User: The target is a DUF302 domain-containing protein from Thermoanaerobacter: MFDFTLTTYKKTKELIEDLKKELKEENFGVLWEFELHKKLAEKGLPYNHSVTILEVCNPNAAAKIIAIDPMASYFLPCKIVIIEDTKETKVGVLKLAQLFSHMDSDNVEIKDIAKEIEERLIKIINKVV

The starting antibody Fv, numbered sequentially along each chain, is: VH: QVQLQESGPGLVKPSETLSLTCTVSGFSVSDYPWHWVRQAPGKGLEWLGVIVSDGRTNYNTPFTSRLTISVDTSKNQFSLKLSSVTAADTAVYYCARSYHQDITHWGQGTLVTVSS VL: EIVLTQSPDFQSVTPKEKVTITCRASQSVHSRLHWYQQKPDQSPKLLIKHATELVSGIPSRFSGSGSGTDFTLTINSLEAEDAATYYCQQSATVLPTFGQGTKLEIK

Expert: Every structure and binding effect here is a computed estimate, not a measurement.

User: What does L:p.Arg32Met do in the light chain's CDR-L1?

Expert: The starting design has no reliable pose, so its contacts are unknown. This variant is predicted to bind worse, and it also lacks a pose that could explain why.

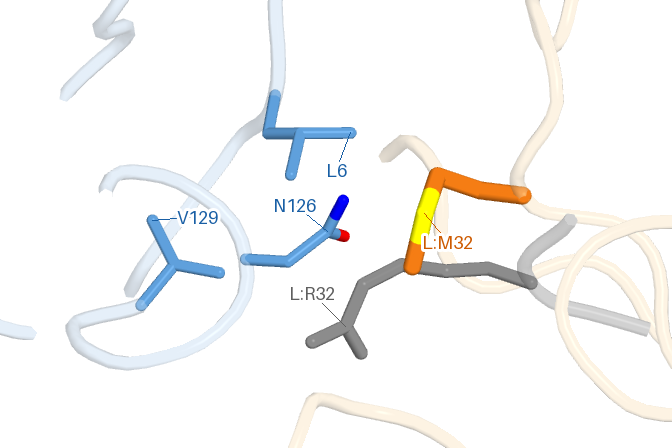
L:p.Arg32Met with target Leu6, Asn126 and Val129, showing the old side chain in gray, the new in orange and the target in blue. Each close-up shows one of several predicted models, with close polar atoms joined by dashes; some don't hold up in repeat predictions, and the text doesn't count them.

User: And H:p.Asp54Ser with H:p.Arg56Lys, in the heavy chain's CDR-H2?

Expert: The pair is predicted to be harmful. Placement stays uncertain, and neither mutation can be blamed individually.

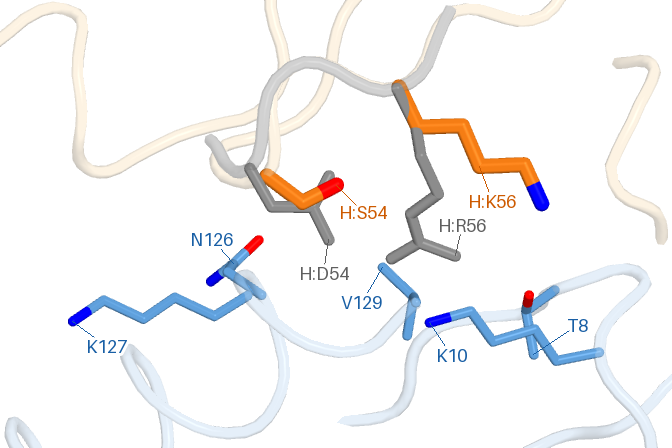
H:p.Asp54Ser and H:p.Arg56Lys with target Thr8, Lys10 and Lys127, the old binder overlaid on the new pose.

User: What about H:p.Arg56Tyr and L:p.Arg32Gln, plus L:p.Val94Thr in CDR-L3?

Expert: This variant is predicted to bind worse. It sheds two positive charges, but no dependable structure shows whether that matters.

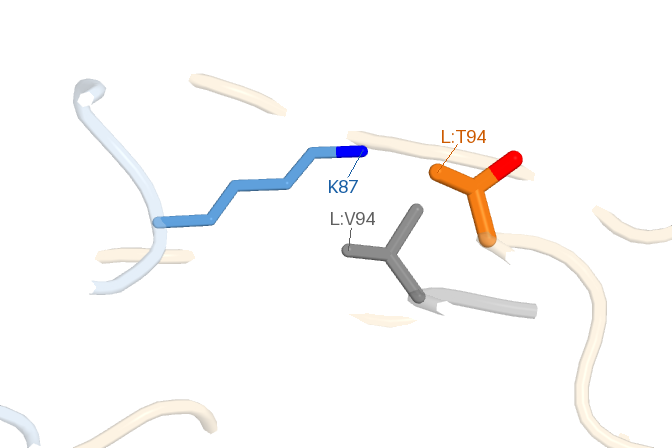
L:p.Val94Thr with target Lys87, the old binder overlaid on the new pose.

User: H:p.Val50Gly with H:p.Arg56Trp?

Expert: Together they are predicted to be harmful. CDR-H2 loses one side chain and gains a bulky ring, with its contacts still unresolved.

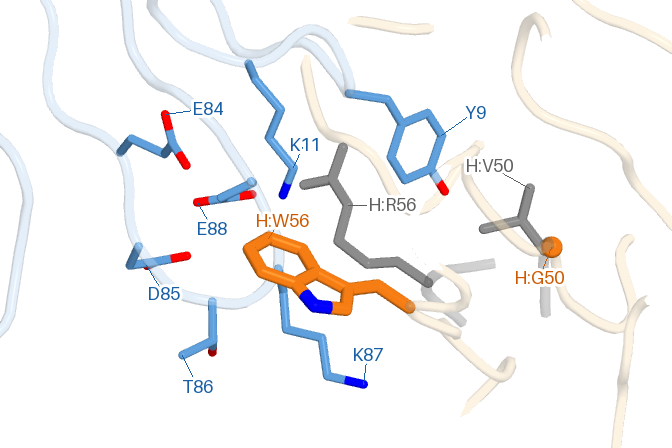
H:p.Val50Gly and H:p.Arg56Trp with target Tyr9, Lys11 and Lys87.

User: How does H:p.Asn58Phe fare?

Expert: With an aromatic ring replacing this CDR-H2 amide, the antibody is predicted to bind worse. The pose is too doubtful to suggest a cause.

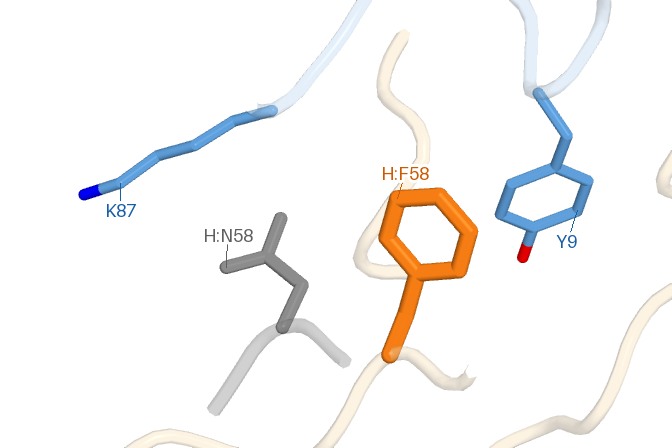
H:p.Asn58Phe with target Tyr9 and Lys87.

User: And H:p.Asp54Ile?

Expert: Trading this acid for a hydrophobic side chain is predicted to be harmful, again without interpretable contacts. The start remains the running best.

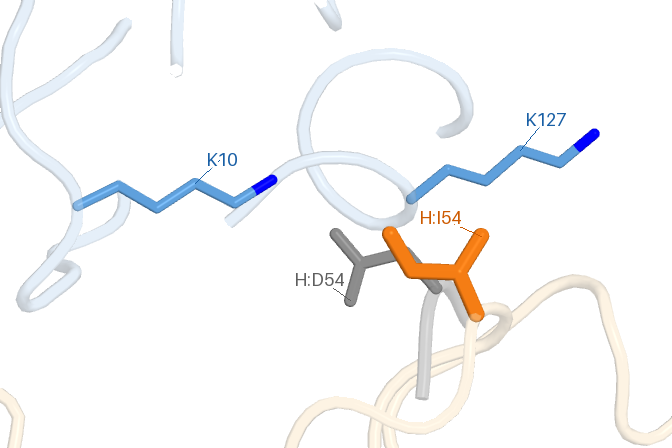
H:p.Asp54Ile with target Lys10 and Lys127, the old binder overlaid on the new pose.

User: What about H:p.Gln101Asn in CDR-H3?

Expert: It is predicted to be helpful and gives a new running best. The antibody now has a credible pose, with H:Asn101 hydrogen-bonding to the backbone of target Thr7. Being one methylene shorter may position the amide better against that strand in this design.

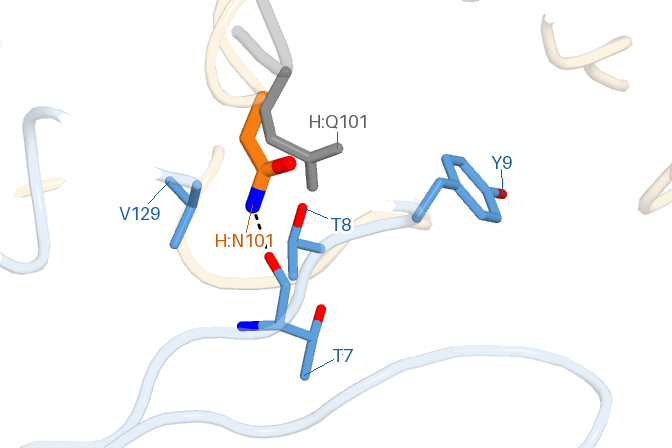
H:p.Gln101Asn with target Thr7, Thr8, Tyr9 and Val129.

User: From there, what do H:p.Asn101Gln and, in CDR-L1, L:p.His30Tyr do?

Expert: Beforehand, H:Asn101 bonds to target Thr7, while L:His30 rests on target Phe4 and hydrogen-bonds to the Thr5 backbone. The pair is predicted to be harmless, leaving binding about the same, and is not kept.

H:Gln101 retains the Thr7 bond. L:Tyr30 loses the Thr5 bond but spans target Phe4, Ile122 and Asn126, and the H:Thr57 backbone gains a bond to target Lys87. A benefit from tyrosine may offset a cost from glutamine.

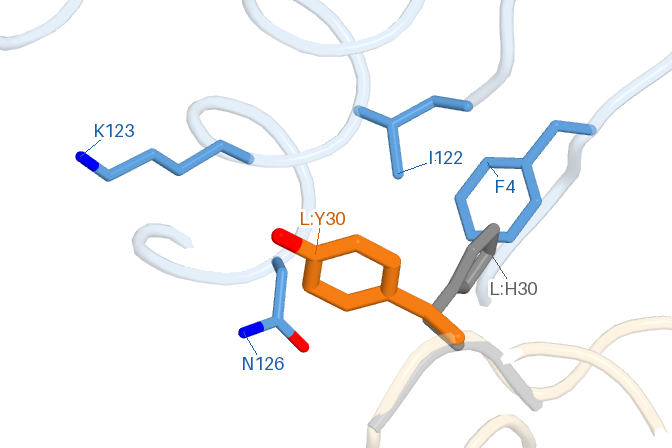
L:p.His30Tyr with target Phe4, Ile122 and Asn126, the old binder overlaid on the new pose.

User: Suppose L:p.His30Tyr comes with H:p.His100Lys instead?

Expert: L:His30 starts with the same contacts, and H:His100 in CDR-H3 bonds to the target's Lys127 backbone and leans on Val129. The variant is predicted to bind better, and both mutations carry forward.

L:Tyr30 again reaches from target Phe4 to the helix bearing Ile122 and Asn126. H:Lys100 only grazes the histidine's partners, and H:Val50 loses its packing against target Tyr9. The broader aromatic contact plausibly helps, though this pairing cannot assign credit.

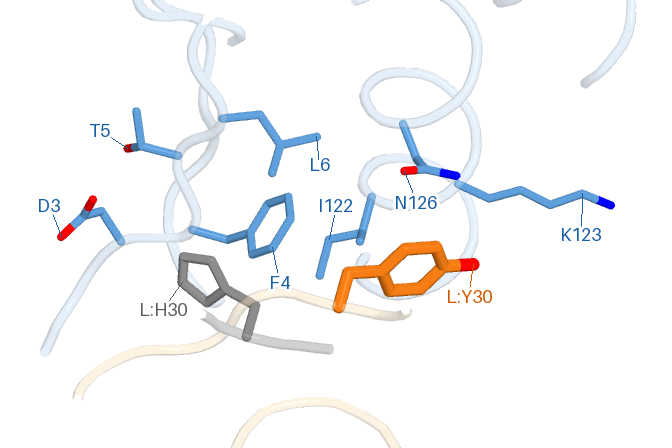
L:p.His30Tyr with target Phe4, Thr5, Ile122 and Asn126.

User: What of H:p.Lys100Ile, L:p.Tyr30Asn and L:p.Arg32Tyr?

Expert: H:Lys100 makes little contact, L:Tyr30 covers the target's Phe4 patch, and L:Arg32 lies against target Leu6 while hydrogen-bonding to Asn126's backbone and side chain. This combination is predicted to bind far worse. No reliable pose survives, perhaps because both CDR-L1 holds on the helix go at once.

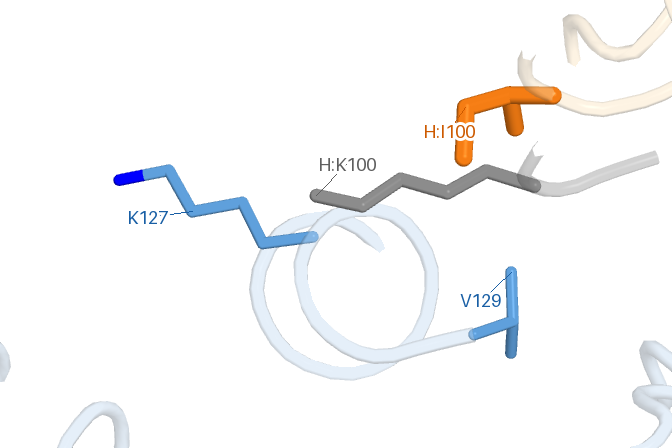
H:p.Lys100Ile with target Lys127 and Val129, the variant overlaid on the earlier pose.

User: And H:p.Arg56Gly alone?

Expert: H:Arg56 packs against target Tyr9 and Lys87 and bonds to both backbones, though it sits near the like-charged Lys11. Removing it is predicted to be harmful. Glycine makes no lasting contact, and L:Val94 loses touch with target Glu88. Arginine's contacts apparently outweigh any repulsion.

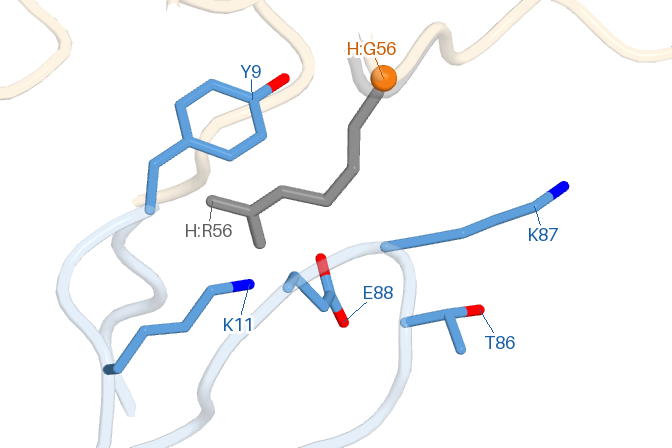
H:p.Arg56Gly with target Tyr9, Lys11 and Lys87.

User: How about H:p.Val52Leu, H:p.Asn101Asp and L:p.Val29Ala?

Expert: H:Val52 in CDR-H2 meets target Tyr9, H:Asn101 bonds to target Thr7, and L:Val29 in CDR-L1 brushes target Phe4. The trio is predicted to be very harmful, and the pose becomes uncertain. Leucine might crowd Tyr9, or aspartate, lacking asparagine's hydrogen-bond donor, might suit the strand poorly.

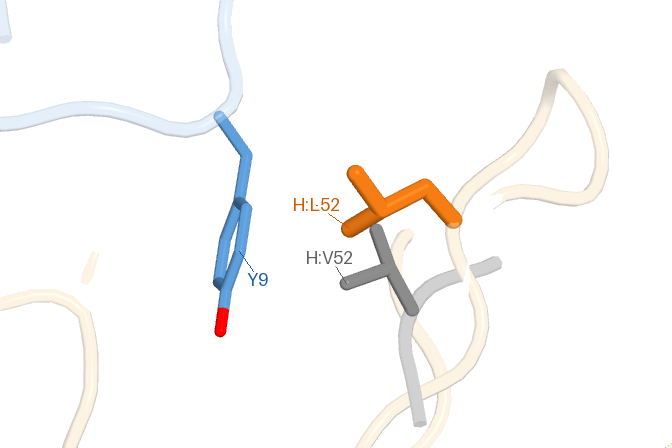
H:p.Val52Leu with target Tyr9.

User: What happens with H:p.Arg56His, L:p.Tyr30Glu and L:p.Val94Met?

Expert: H:Arg56 holds target Tyr9 and Lys87, and L:Tyr30 covers the Phe4 patch. L:Val94 nestles against target Thr7, Thr8, Tyr9 and Glu88, its backbone bonding to Thr7. The variant is predicted to bind much worse and cannot be placed with confidence. Disturbing three well-connected positions together probably explains this.

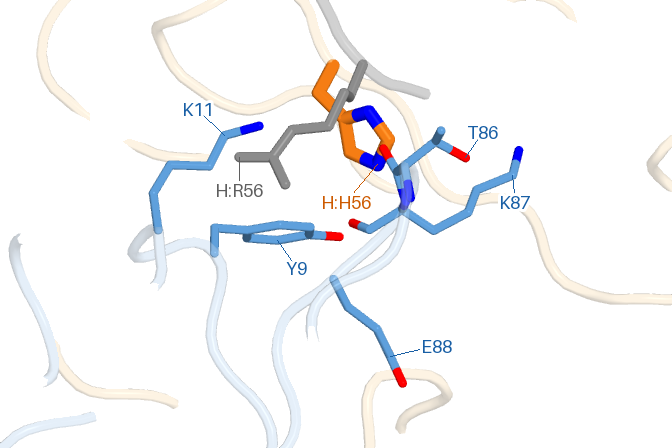
H:p.Arg56His with target Tyr9, Lys11 and Lys87, the variant overlaid on the earlier pose.

User: And H:p.Asn101Gln, H:p.Asp102Ile and L:p.Thr93Gln?

Expert: H:Asn101 bonds to target Thr7, L:Thr93 in CDR-L3 packs against it, and H:Asp102 in CDR-H3 has no stable target contact. The set is predicted to be helpful, so all three enter the running best.

Both glutamines merely skim the target strand, and H:Ile102 finds no steady partner. The contacts do not explain the gain.

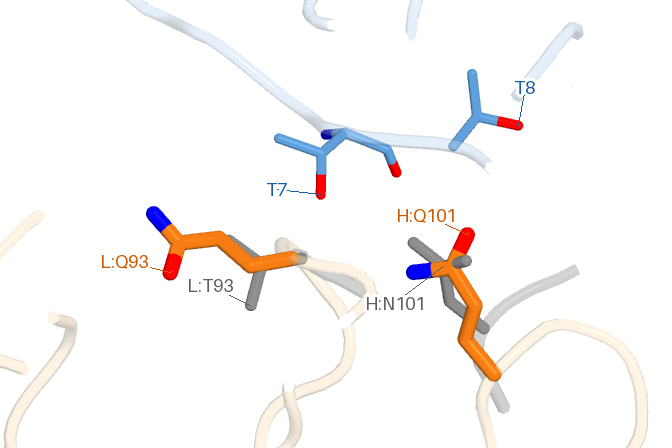
H:p.Asn101Gln and L:p.Thr93Gln with target Thr7 and Thr8.

User: What does H:p.Arg56Lys do by itself?

Expert: H:Arg56 now bonds to the target's Tyr9 backbone and lies against Tyr9 and Lys87. With lysine, the antibody is predicted to bind far worse. Those contacts vanish, while the positive charge stays near target Lys11. Lysine seems to keep the repulsion without the packing and bonding that arginine's flat guanidinium group allows.

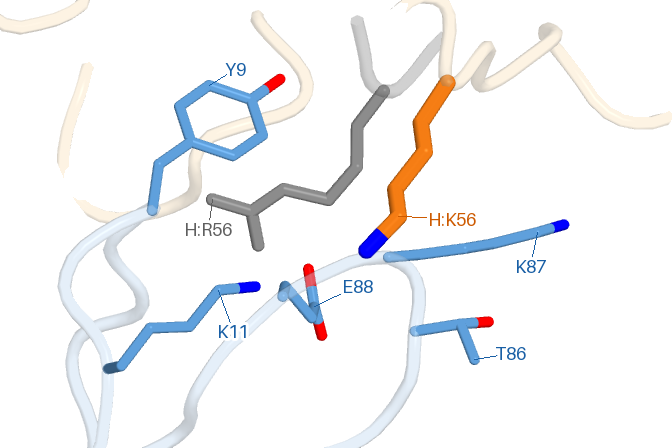
H:p.Arg56Lys with target Tyr9, Lys11 and Lys87.

User: And L:p.Tyr30His?

Expert: L:Tyr30 touches target Phe4, Ile122 and Asn126. Restoring histidine is predicted to be harmful. The smaller ring keeps Phe4 and Ile122 but misses Asn126, suggesting that tyrosine's reach matters in its own right.

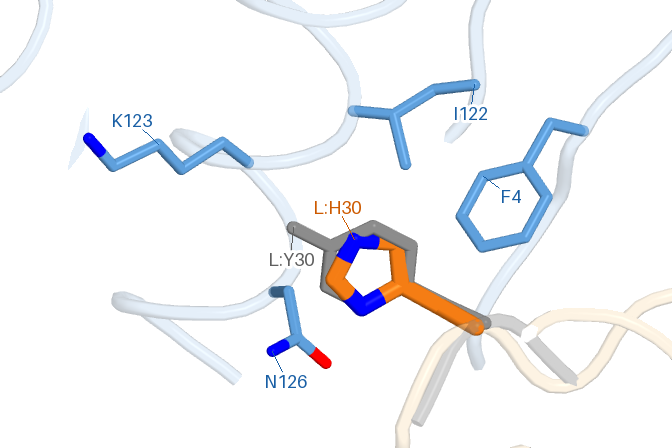
L:p.Tyr30His with target Phe4, Ile122 and Asn126.

User: What about H:p.Val50Met?

Expert: H:Val50 has only glancing contact with target Tyr9. The mutation is predicted to be very harmful. Methionine makes no steady contact, H:Arg56 shifts its packing from target Tyr9 and Lys87 to Lys11, and L:Gln27 leaves target Met1.

H:Lys100 and L:Tyr30 gain bonds to the target's Lys127 and Thr5 backbones, respectively, apparently without compensating. The longer side chain may push the interface out of alignment.

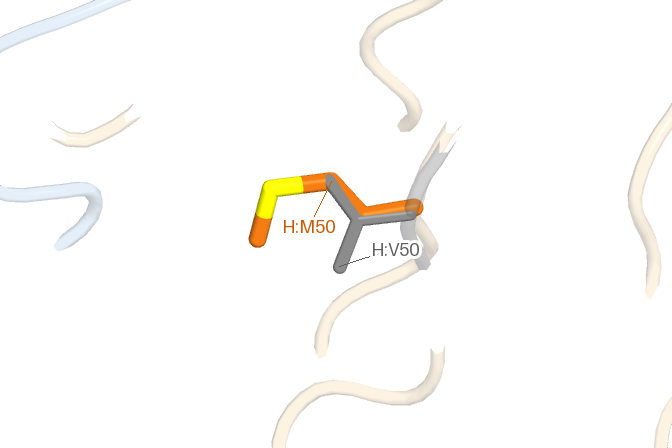
H:p.Val50Met with the old binder overlaid on the new pose and no target residue near enough to draw.

User: Which design is best overall?

Expert: The one carrying H:p.His100Lys, H:p.Asp102Ile, L:p.His30Tyr and L:p.Thr93Gln has a confidently modelled interface and is predicted to bind far better than the start: VH: QVQLQESGPGLVKPSETLSLTCTVSGFSVSDYPWHWVRQAPGKGLEWLGVIVSDGRTNYNTPFTSRLTISVDTSKNQFSLKLSSVTAADTAVYYCARSYKQIITHWGQGTLVTVSS VL: EIVLTQSPDFQSVTPKEKVTITCRASQSVYSRLHWYQQKPDQSPKLLIKHATELVSGIPSRFSGSGSGTDFTLTINSLEAEDAATYYCQQSAQVLPTFGQGTKLEIK

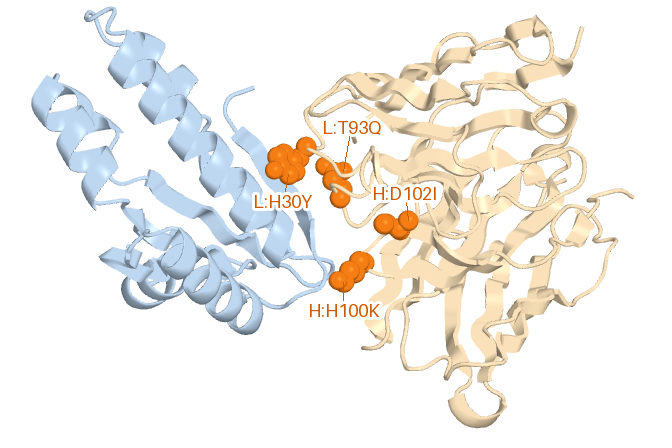
The final complex, with the target pale blue, the binder pale orange and side chains differing from the start as orange spheres.

User: What does this target want from a binder?

Expert: The predictions favor a large aromatic, L:Tyr30, across target Phe4, Ile122 and Asn126, with L:Arg32 donating hydrogen bonds to Asn126. The backbones of L:Ala92 and L:Val94 bond to target Thr7, and the compact valine packs along that strand. Around target Tyr9 and Lys87, they favor arginine at H:56, supported by H:Val52, H:Thr57 and H:Asn58.

They disfavor lysine or glycine at H:56, methionine in place of the shorter H:Val50, histidine at L:30, and replacing several of these central contacts at once.